Biochemist: The target is a magnesium transporter from Fusobacterium: MISIRKRKNETIIIQNFKNSYFFTFSSVIGAYCILNFLSILRVDINITYKVFLIWFSIPVIIWLRKSYKNEKLILRVFIIVNDKKLTIKTQEMRKSKKDKIIFLKDIKEIVLENDKRKAFNLILKLKNGTEDKTISTDWYVSELRIIKKIILEHKKKGGEV

The starting minibinder is: SFREDLIELTVSFLRKFFSIFAAMEEIQYEDYDDYDFEKDGKELERLYDQLFDEFEEYMIQLIALYMKPLARQAAQ

Co-folded model of the target and the binder:
């Protein structure tokens, strides 16, 4: 989900749910709470069902411990575009703020990449032949199209001056 | 009873979960100009840590609650 703030000379794009682990984690919590409320609605729970719930609970706890405690999360991403440059400010869990600056004149082409089974990237093909894939989404491909449009609008304005 | 204990445990967790989630959403609605990367970033980290810790504790307590009757049967 993104929020867009337009100013006279710049556009600020706020990307909040970049990391799919938060959405997946919330979905697991929701599913587990539903299962427990369904268990509450039954008067008698047989031994097989109890054993089943306990056995599935163990892998869920191990998965949460491993994925959550040892894995770095991207908490917030701010993308600031003016007529000259693109600034990407990233807040990662347990790390300092990370800034990346890409000048619009150095961008040759902007392409939307579908990484088949994982994430979608907005590829910034630079004039020096390198590619930047910092801007991405796990869930909302339409966000990348909006970001691409905004970058191209500012690039056009900057080239016309 | 088991049912009452399960309800109490789940409601207690859901209350904590929604409280933490509401605090995280309040920070996520902050505009760029109002967002302090050090202060608000550290608060988001704390809230994520708290959320994972509360869910882990809930899962452990659920296992203990379900194992209680099985342990009594084995001791007979």
């Amino acid at each position: 989900m993104i929020s867009i703030r337009k100013r006279k000379n710049e556009t600020i794009i706020i990307q909040n749910f970049k990391n799919s682990y938060f959405f997946t984690f919330s979905s697991v919590i929701g599913a587990y709470c539903i299962l427990n409320f369904l268990s509450i609605l039954r008067v008698d729970i047989n031994i097989t069902y109890k054993v089943f719930l306990i056995w599935f609970s163990i892998p869920v706890i191990i998965w949460l411990r491993k994925s959550y405690k040892n894995e770095k999360l991207i908490l917030r991403v701010f993308i600031i575009v003016n007529d000259k440059k693109l600034t990407i400010k990233t807040q990662e869990m347990r790390k300092s703020k990370k800034d990346k600056i890409i000048f619009l004149k150095d961008i040759k082409e902007i392409v939307l990449e579908n990484d088949k089974r994982k994430a979608f990237n907005l590829i910034l093909k630079l004039k020096n032949g390198t590619e930047d894939k910092t801007i991405s989404t796990d869930w909302y491909v339409s966000e990348l199209r909006i970001i691409k449009k905004i970058i191209l609008e500012h690039k056009k304005k900057g080239g016309e001056v | 009873s088991f049912r009452e204990d399960l309800i109490e445990l789940t409601v207690s967790f859901l209350r904590k979960f929604f409280s933490i989630f509401a605090a995280m959403e309040e920070i996520q609605y902050e505009d760029y100009d109002d967002y302090d990367f050090e202060k608000d970033g550290k608060e988001l980290e704390r809230l994520y840590d708290q959320l994972f810790d509360e869910f882990e504790e809930y899962m452990i307590q659920l296992i203990a609650l379900y194992m209680k009757p099985l342990a009594r049967q084995a001791a007979q």

Structural biologist: Every structure and binding outcome here is a prediction, with no measurement behind it.

Biochemist: In the first trial, is p.Phe17Ile + p.Gln73Tyr in the binder bad news for binding?

Structural biologist: Neither good nor bad, as predicted. Ile17 gives up the ring's contact with target Ile29, apparently at little cost, and neither residue at 73 touches the target steadily. The starting design stays.

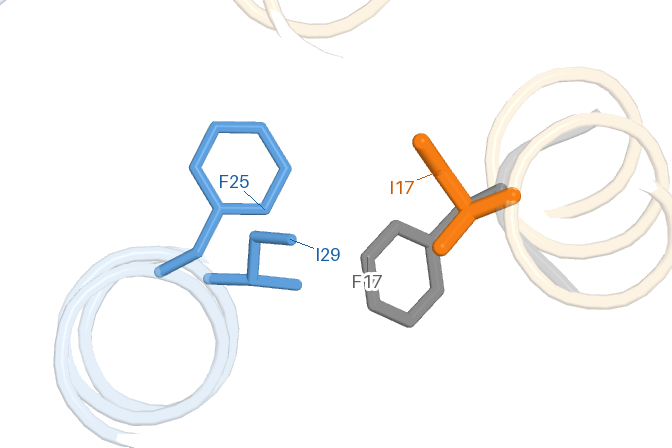
Close-up of p.Phe17Ile, old side chain gray and new orange, with target Phe25 and Ile29 in blue. Dashes in these pictures mark polar contacts in a single prediction; the text counts only contacts that most of the models share.

Biochemist: Would you expect p.Ile63Trp to loosen the binder's hold?

Structural biologist: No, the modelled hold is about the same, so Ile63 stays. Tryptophan still meets target Ile54 and trades Ser57 for Ile58.

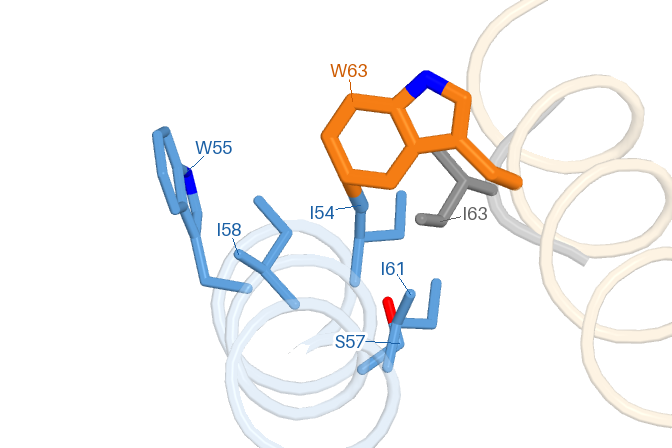
Mutation p.Ile63Trp beside target Ile54, Ser57 and Ile58.

Biochemist: Is p.Leu44Asp deleterious to binding?

Structural biologist: Yes, it is predicted to be. Leucine rests against target Leu75 and Arg76, while the aspartate variant cannot be placed reliably. A short, charged side chain probably cannot replace that nonpolar packing, even near an arginine.

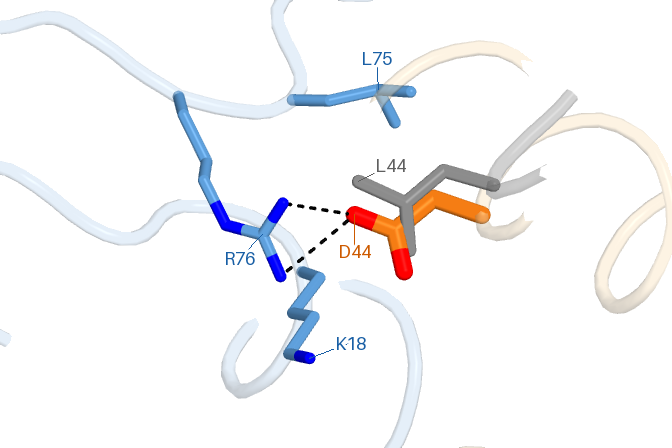
Mutation p.Leu44Asp beside target Leu75 and Arg76.

Biochemist: Is p.Phe37Asp bad news?

Structural biologist: Yes, for predicted binding. The ring lies against target Phe78, Lys89, Gln91 and Lys97, and with aspartate the binding arrangement becomes uncertain. Those lysines may matter more for their hydrocarbon stems than their charges.

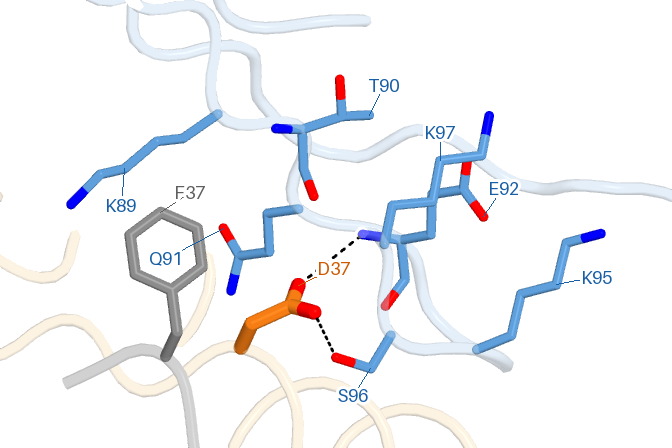
Mutation p.Phe37Asp with target Lys89, Gln91 and Lys97.

Biochemist: Would p.Phe37Ile loosen the hold?

Structural biologist: Yes, the computed hold loosens, and no dependable complex emerges. Isoleucine is nonpolar, so that property alone seems insufficient beside target Phe78.

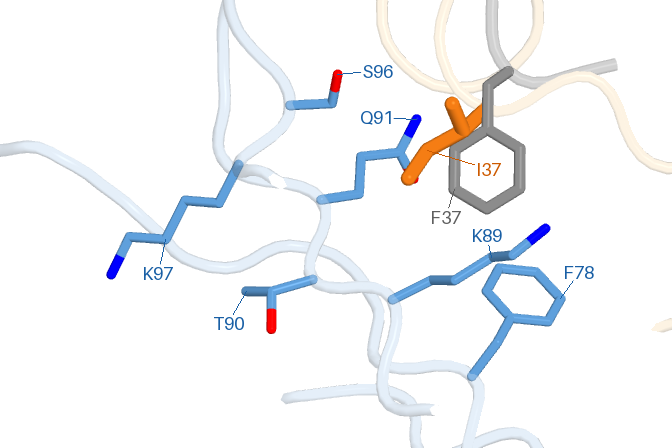
Mutation p.Phe37Ile with target Phe78, Lys89, Gln91 and Lys97.

Biochemist: Is p.Leu6Tyr + p.Tyr32Ile deleterious?

Structural biologist: Yes, by prediction. Binder Leu6 touches target Asn36 and Ile40. Binder Tyr32, in a loop, nestles against target Ile12, Phe78, Ile80 and Lys89, hydrogen-bonding to the lysine. The variant has no trustworthy placement, and I cannot separate the two mutations.

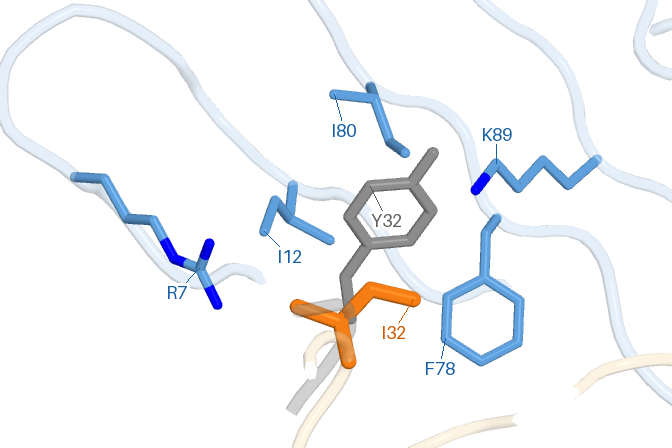
Mutation p.Tyr32Ile among target Ile12, Phe78, Ile80 and Lys89.

Biochemist: Is p.Phe37Leu bad news for binding?

Structural biologist: Yes, the prediction worsens, and the binder's position is again unclear. With aspartate, isoleucine and leucine all falling short, I infer that this patch of target strands prefers a broad, flat ring.

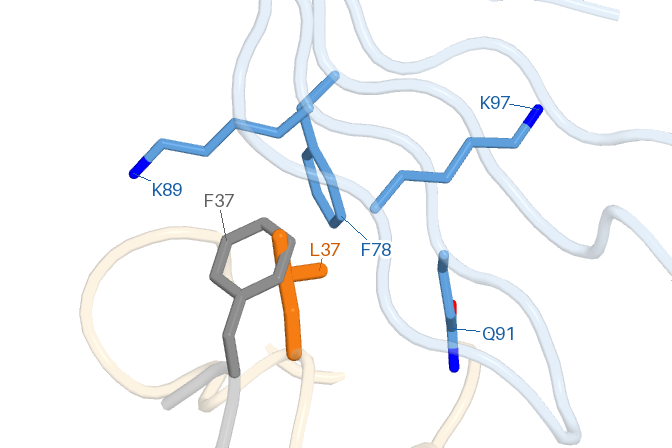
Mutation p.Phe37Leu with target Phe78, Lys89, Gln91 and Lys97.

Biochemist: Would you expect p.Phe21Val + p.Pro69Ser to loosen the hold?

Structural biologist: No, I expect it to tighten, and both join the best design so far. Val21 loses the contact with target Phe22, but Ser69 touches and hydrogen-bonds to target Lys50, where proline makes no steady contact. Binder Leu70 and Gln73 also engage that lysine, and binder Gln28 bonds to the backbone of target Leu75. Removing proline may regularize the second helix, though neither mutation is tested alone.

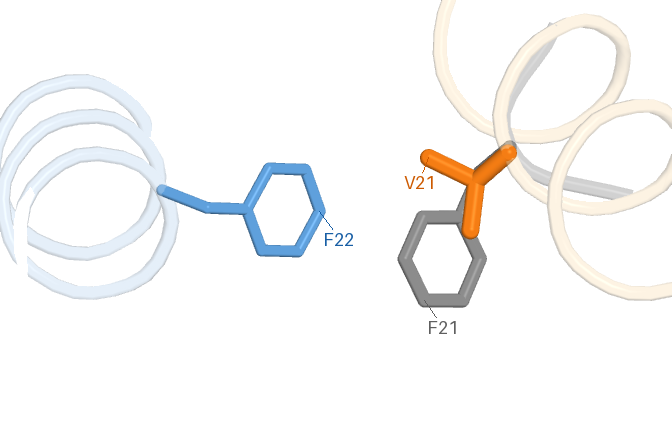
Mutation p.Phe21Val beside target Phe22.

Biochemist: Is p.Leu62Ser deleterious?

Structural biologist: No, it is predicted to be highly advantageous, and it carries forward. Leucine merely leans on target Asn36, whereas serine hydrogen-bonds to it and touches target Tyr32. A small hydroxyl probably suits that amide better. Binder Phe55 and Phe13 also gain contacts with target Tyr32 and Cys33, respectively.

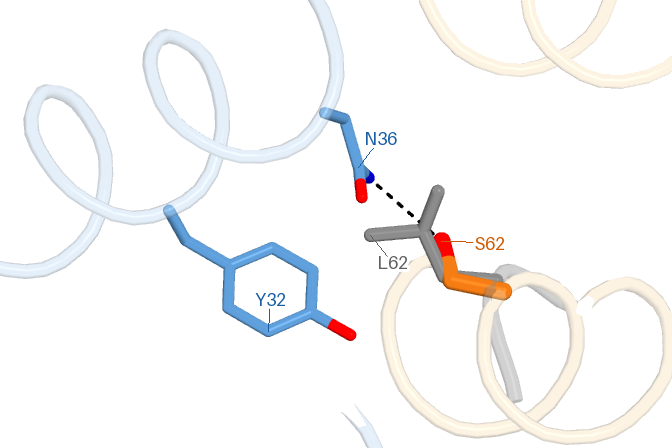
Mutation p.Leu62Ser beside target Tyr32 and Asn36.

Biochemist: Is p.Glu45His bad news?

Structural biologist: Neither good nor bad in the predictions, so Glu45 stays. Both residues touch target Met93 and hydrogen-bond to Arg94, suggesting the negative charge is dispensable.

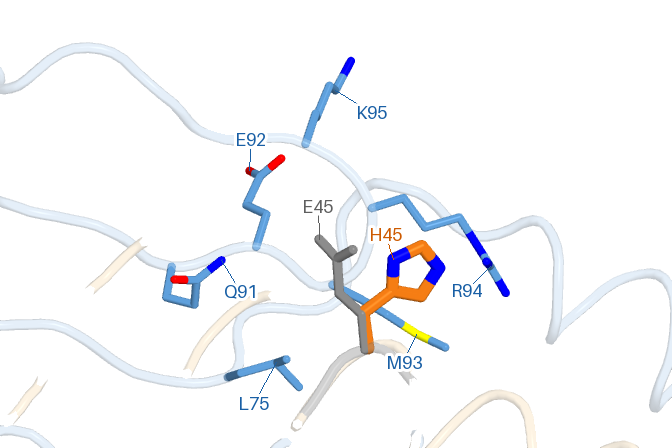
Mutation p.Glu45His near target Met93 and Arg94.

Biochemist: Would p.Phe2Lys loosen the hold?

Structural biologist: Yes, the modelled hold loosens. Neither residue contacts the target steadily in this comparison, so the contacts leave the loss unexplained.

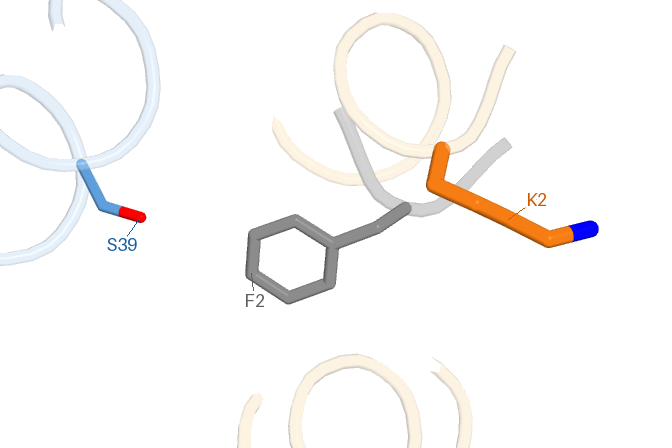
Mutation p.Phe2Lys near target Ser39.

Biochemist: Is p.Tyr48Ile + p.Met59Gln deleterious?

Structural biologist: Yes, severely so in the prediction. Binder Tyr48 fits against target Phe22, Leu75 and Met93, and binder Met59 against target Tyr32, Val60 and Ile61. The variant finds no convincing arrangement. Losing the ring, putting an amide on a nonpolar patch, or both could be responsible.

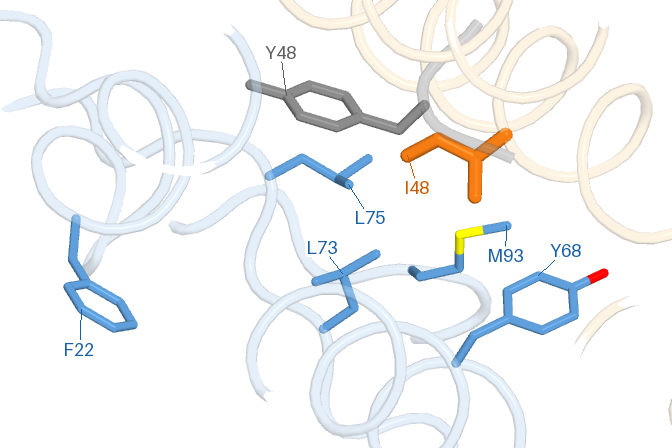
Mutation p.Tyr48Ile among target Phe22, Leu75 and Met93.

Biochemist: Is p.Tyr29Ser bad news?

Structural biologist: No, it's good news for predicted binding, and it joins the best design so far. Tyrosine has no steady partner, and serine only grazes target Arg76. Binder Leu51 picks up target Phe22, but the local contacts hardly explain the gain.

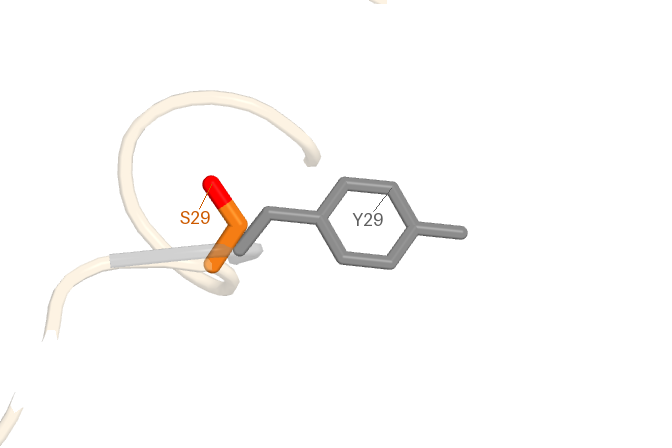
Mutation p.Tyr29Ser, with no target residue near enough to draw.

Biochemist: Would you expect p.Ile63Phe to loosen the hold?

Structural biologist: Yes, I expect it to. The ring keeps target Ile54 and exchanges Ser57 for Ile58. Tryptophan makes that exchange without penalty in the starting design, so neither bulk nor these contacts alone explain it.

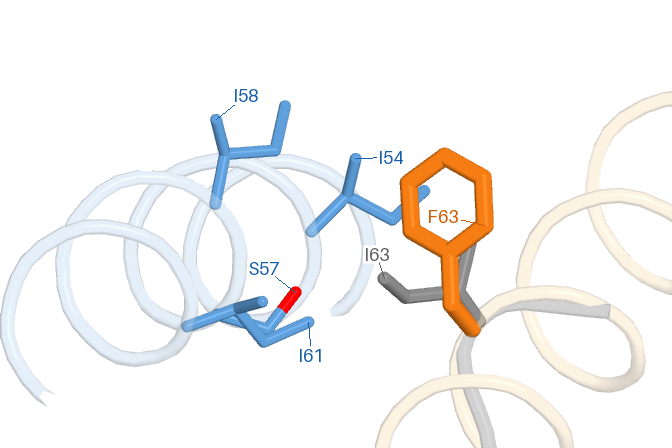
Mutation p.Ile63Phe beside target Ile54, Ser57 and Ile58.

Biochemist: Is p.Phe52Leu deleterious?

Structural biologist: Yes, as computed. Phenylalanine spans target Leu64 and Tyr68, while leucine reaches only Tyr68. Binder Leu51 and Phe55 also lose target Phe22 and Phe25, respectively, so the ring may support neighboring packing.

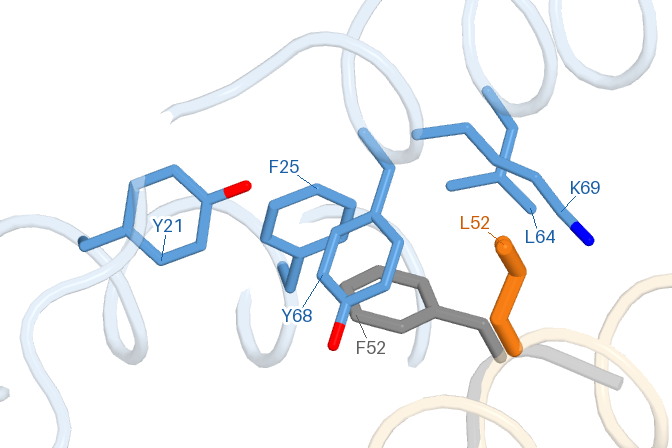
Mutation p.Phe52Leu with target Phe25, Leu64 and Tyr68.

Biochemist: Is p.Phe2Leu + p.Asp33Arg bad news?

Structural biologist: Yes, for modelled binding. In the best design so far, Phe2 rests on target Ser39, whereas leucine just brushes target Ile45 and Lys50. Arg33 forfeits a salt bridge to target Arg7, and binder Ile27 and Gln28 lose backbone hydrogen bonds to target Arg76. Charge repulsion is plausible, but either mutation could contribute.

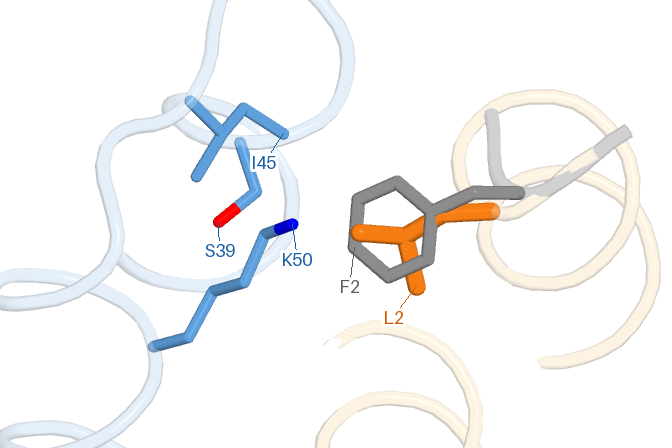
Mutation p.Phe2Leu near target Ser39, Ile45 and Lys50.

Biochemist: Would p.Phe37Met + p.Ile63Phe loosen the hold?

Structural biologist: Yes, the predicted hold loosens greatly. Met37 keeps the ring's partners, but Phe63 retains only target Ile54, and binder Tyr32 and Leu44 lose packing against target Lys89 and Arg76, respectively. Since p.Ile63Phe alone costs less, methionine probably adds to the damage.

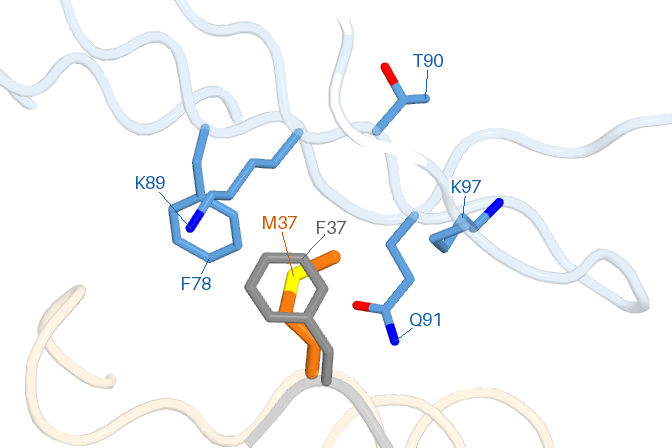
Mutation p.Phe37Met with target Phe78, Lys89, Gln91 and Lys97.

Biochemist: Is p.Phe55Trp deleterious?

Structural biologist: Yes, it is computed to be. Phenylalanine sits among target Phe25, Val28, Ile29, Tyr32 and Leu64. Tryptophan keeps only Phe25 and Ile29, suggesting it is too large to settle between these helices.

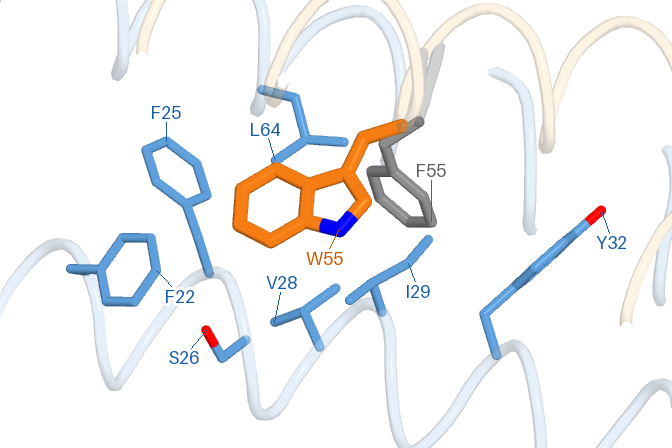
Mutation p.Phe55Trp among target Phe25, Val28, Ile29, Tyr32 and Leu64.

Biochemist: Is p.Tyr35Met bad news?

Structural biologist: Yes, predicted binding weakens. Tyrosine lies on target Arg76 and Phe78, while methionine shifts to Ile14 and Phe78. Binder Ile27 and Gln28 lose their backbone bonds to that arginine, so the ring may help position it.

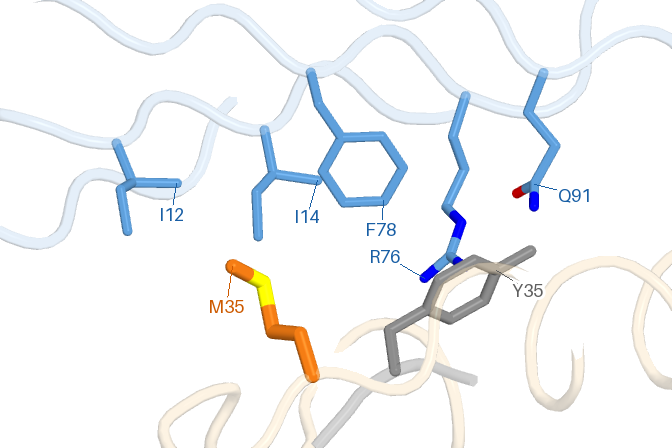
Mutation p.Tyr35Met near target Ile14, Arg76 and Phe78.

Biochemist: Which design ranks best overall?

Structural biologist: The one carrying p.Phe21Val + p.Tyr29Ser + p.Leu62Ser + p.Pro69Ser, predicted to bind far better than the start: SFREDLIELTVSFLRKFFSIVAAMEEIQSEDYDDYDFEKDGKELERLYDQLFDEFEEYMIQSIALYMKSLARQAAQ

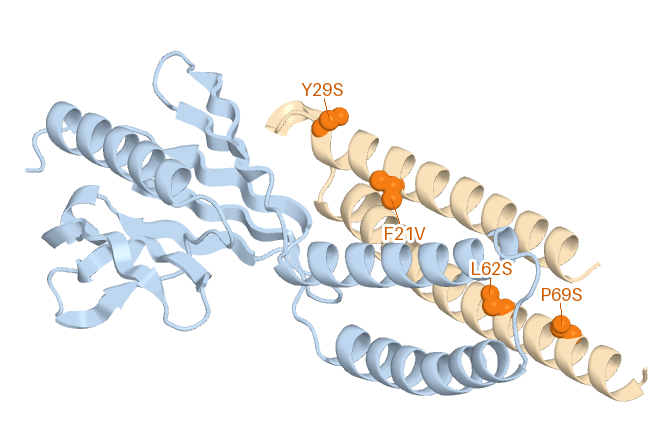
The whole final complex, target pale blue and binder pale orange, with side chains that differ from the start as orange spheres.

Biochemist: What does this target want from a binder?

Structural biologist: The predictions favor well-fitted aromatic rings: binder Phe37 and Tyr35 on the target's strands around Phe78, and binder Phe52 and Phe55 against its nonpolar helices. They also favor nonpolar Leu44 on the binder, and a small hydrogen-bonding serine at 62, facing target Asn36. Serine is preferred at binder position 29 and phenylalanine at 2, for unclear reasons.

Evidence from paired mutations is less certain, but supports keeping binder Leu6, Tyr32, Tyr48 and Met59 for packing, Asp33 opposite target Arg7, and serine at 69 beside target Lys50, together with valine at 21.

On the binder, the predictions argue against nonaromatic replacements at 35, 37 and 52, aspartate at 44, tryptophan at 55 and phenylalanine at 63.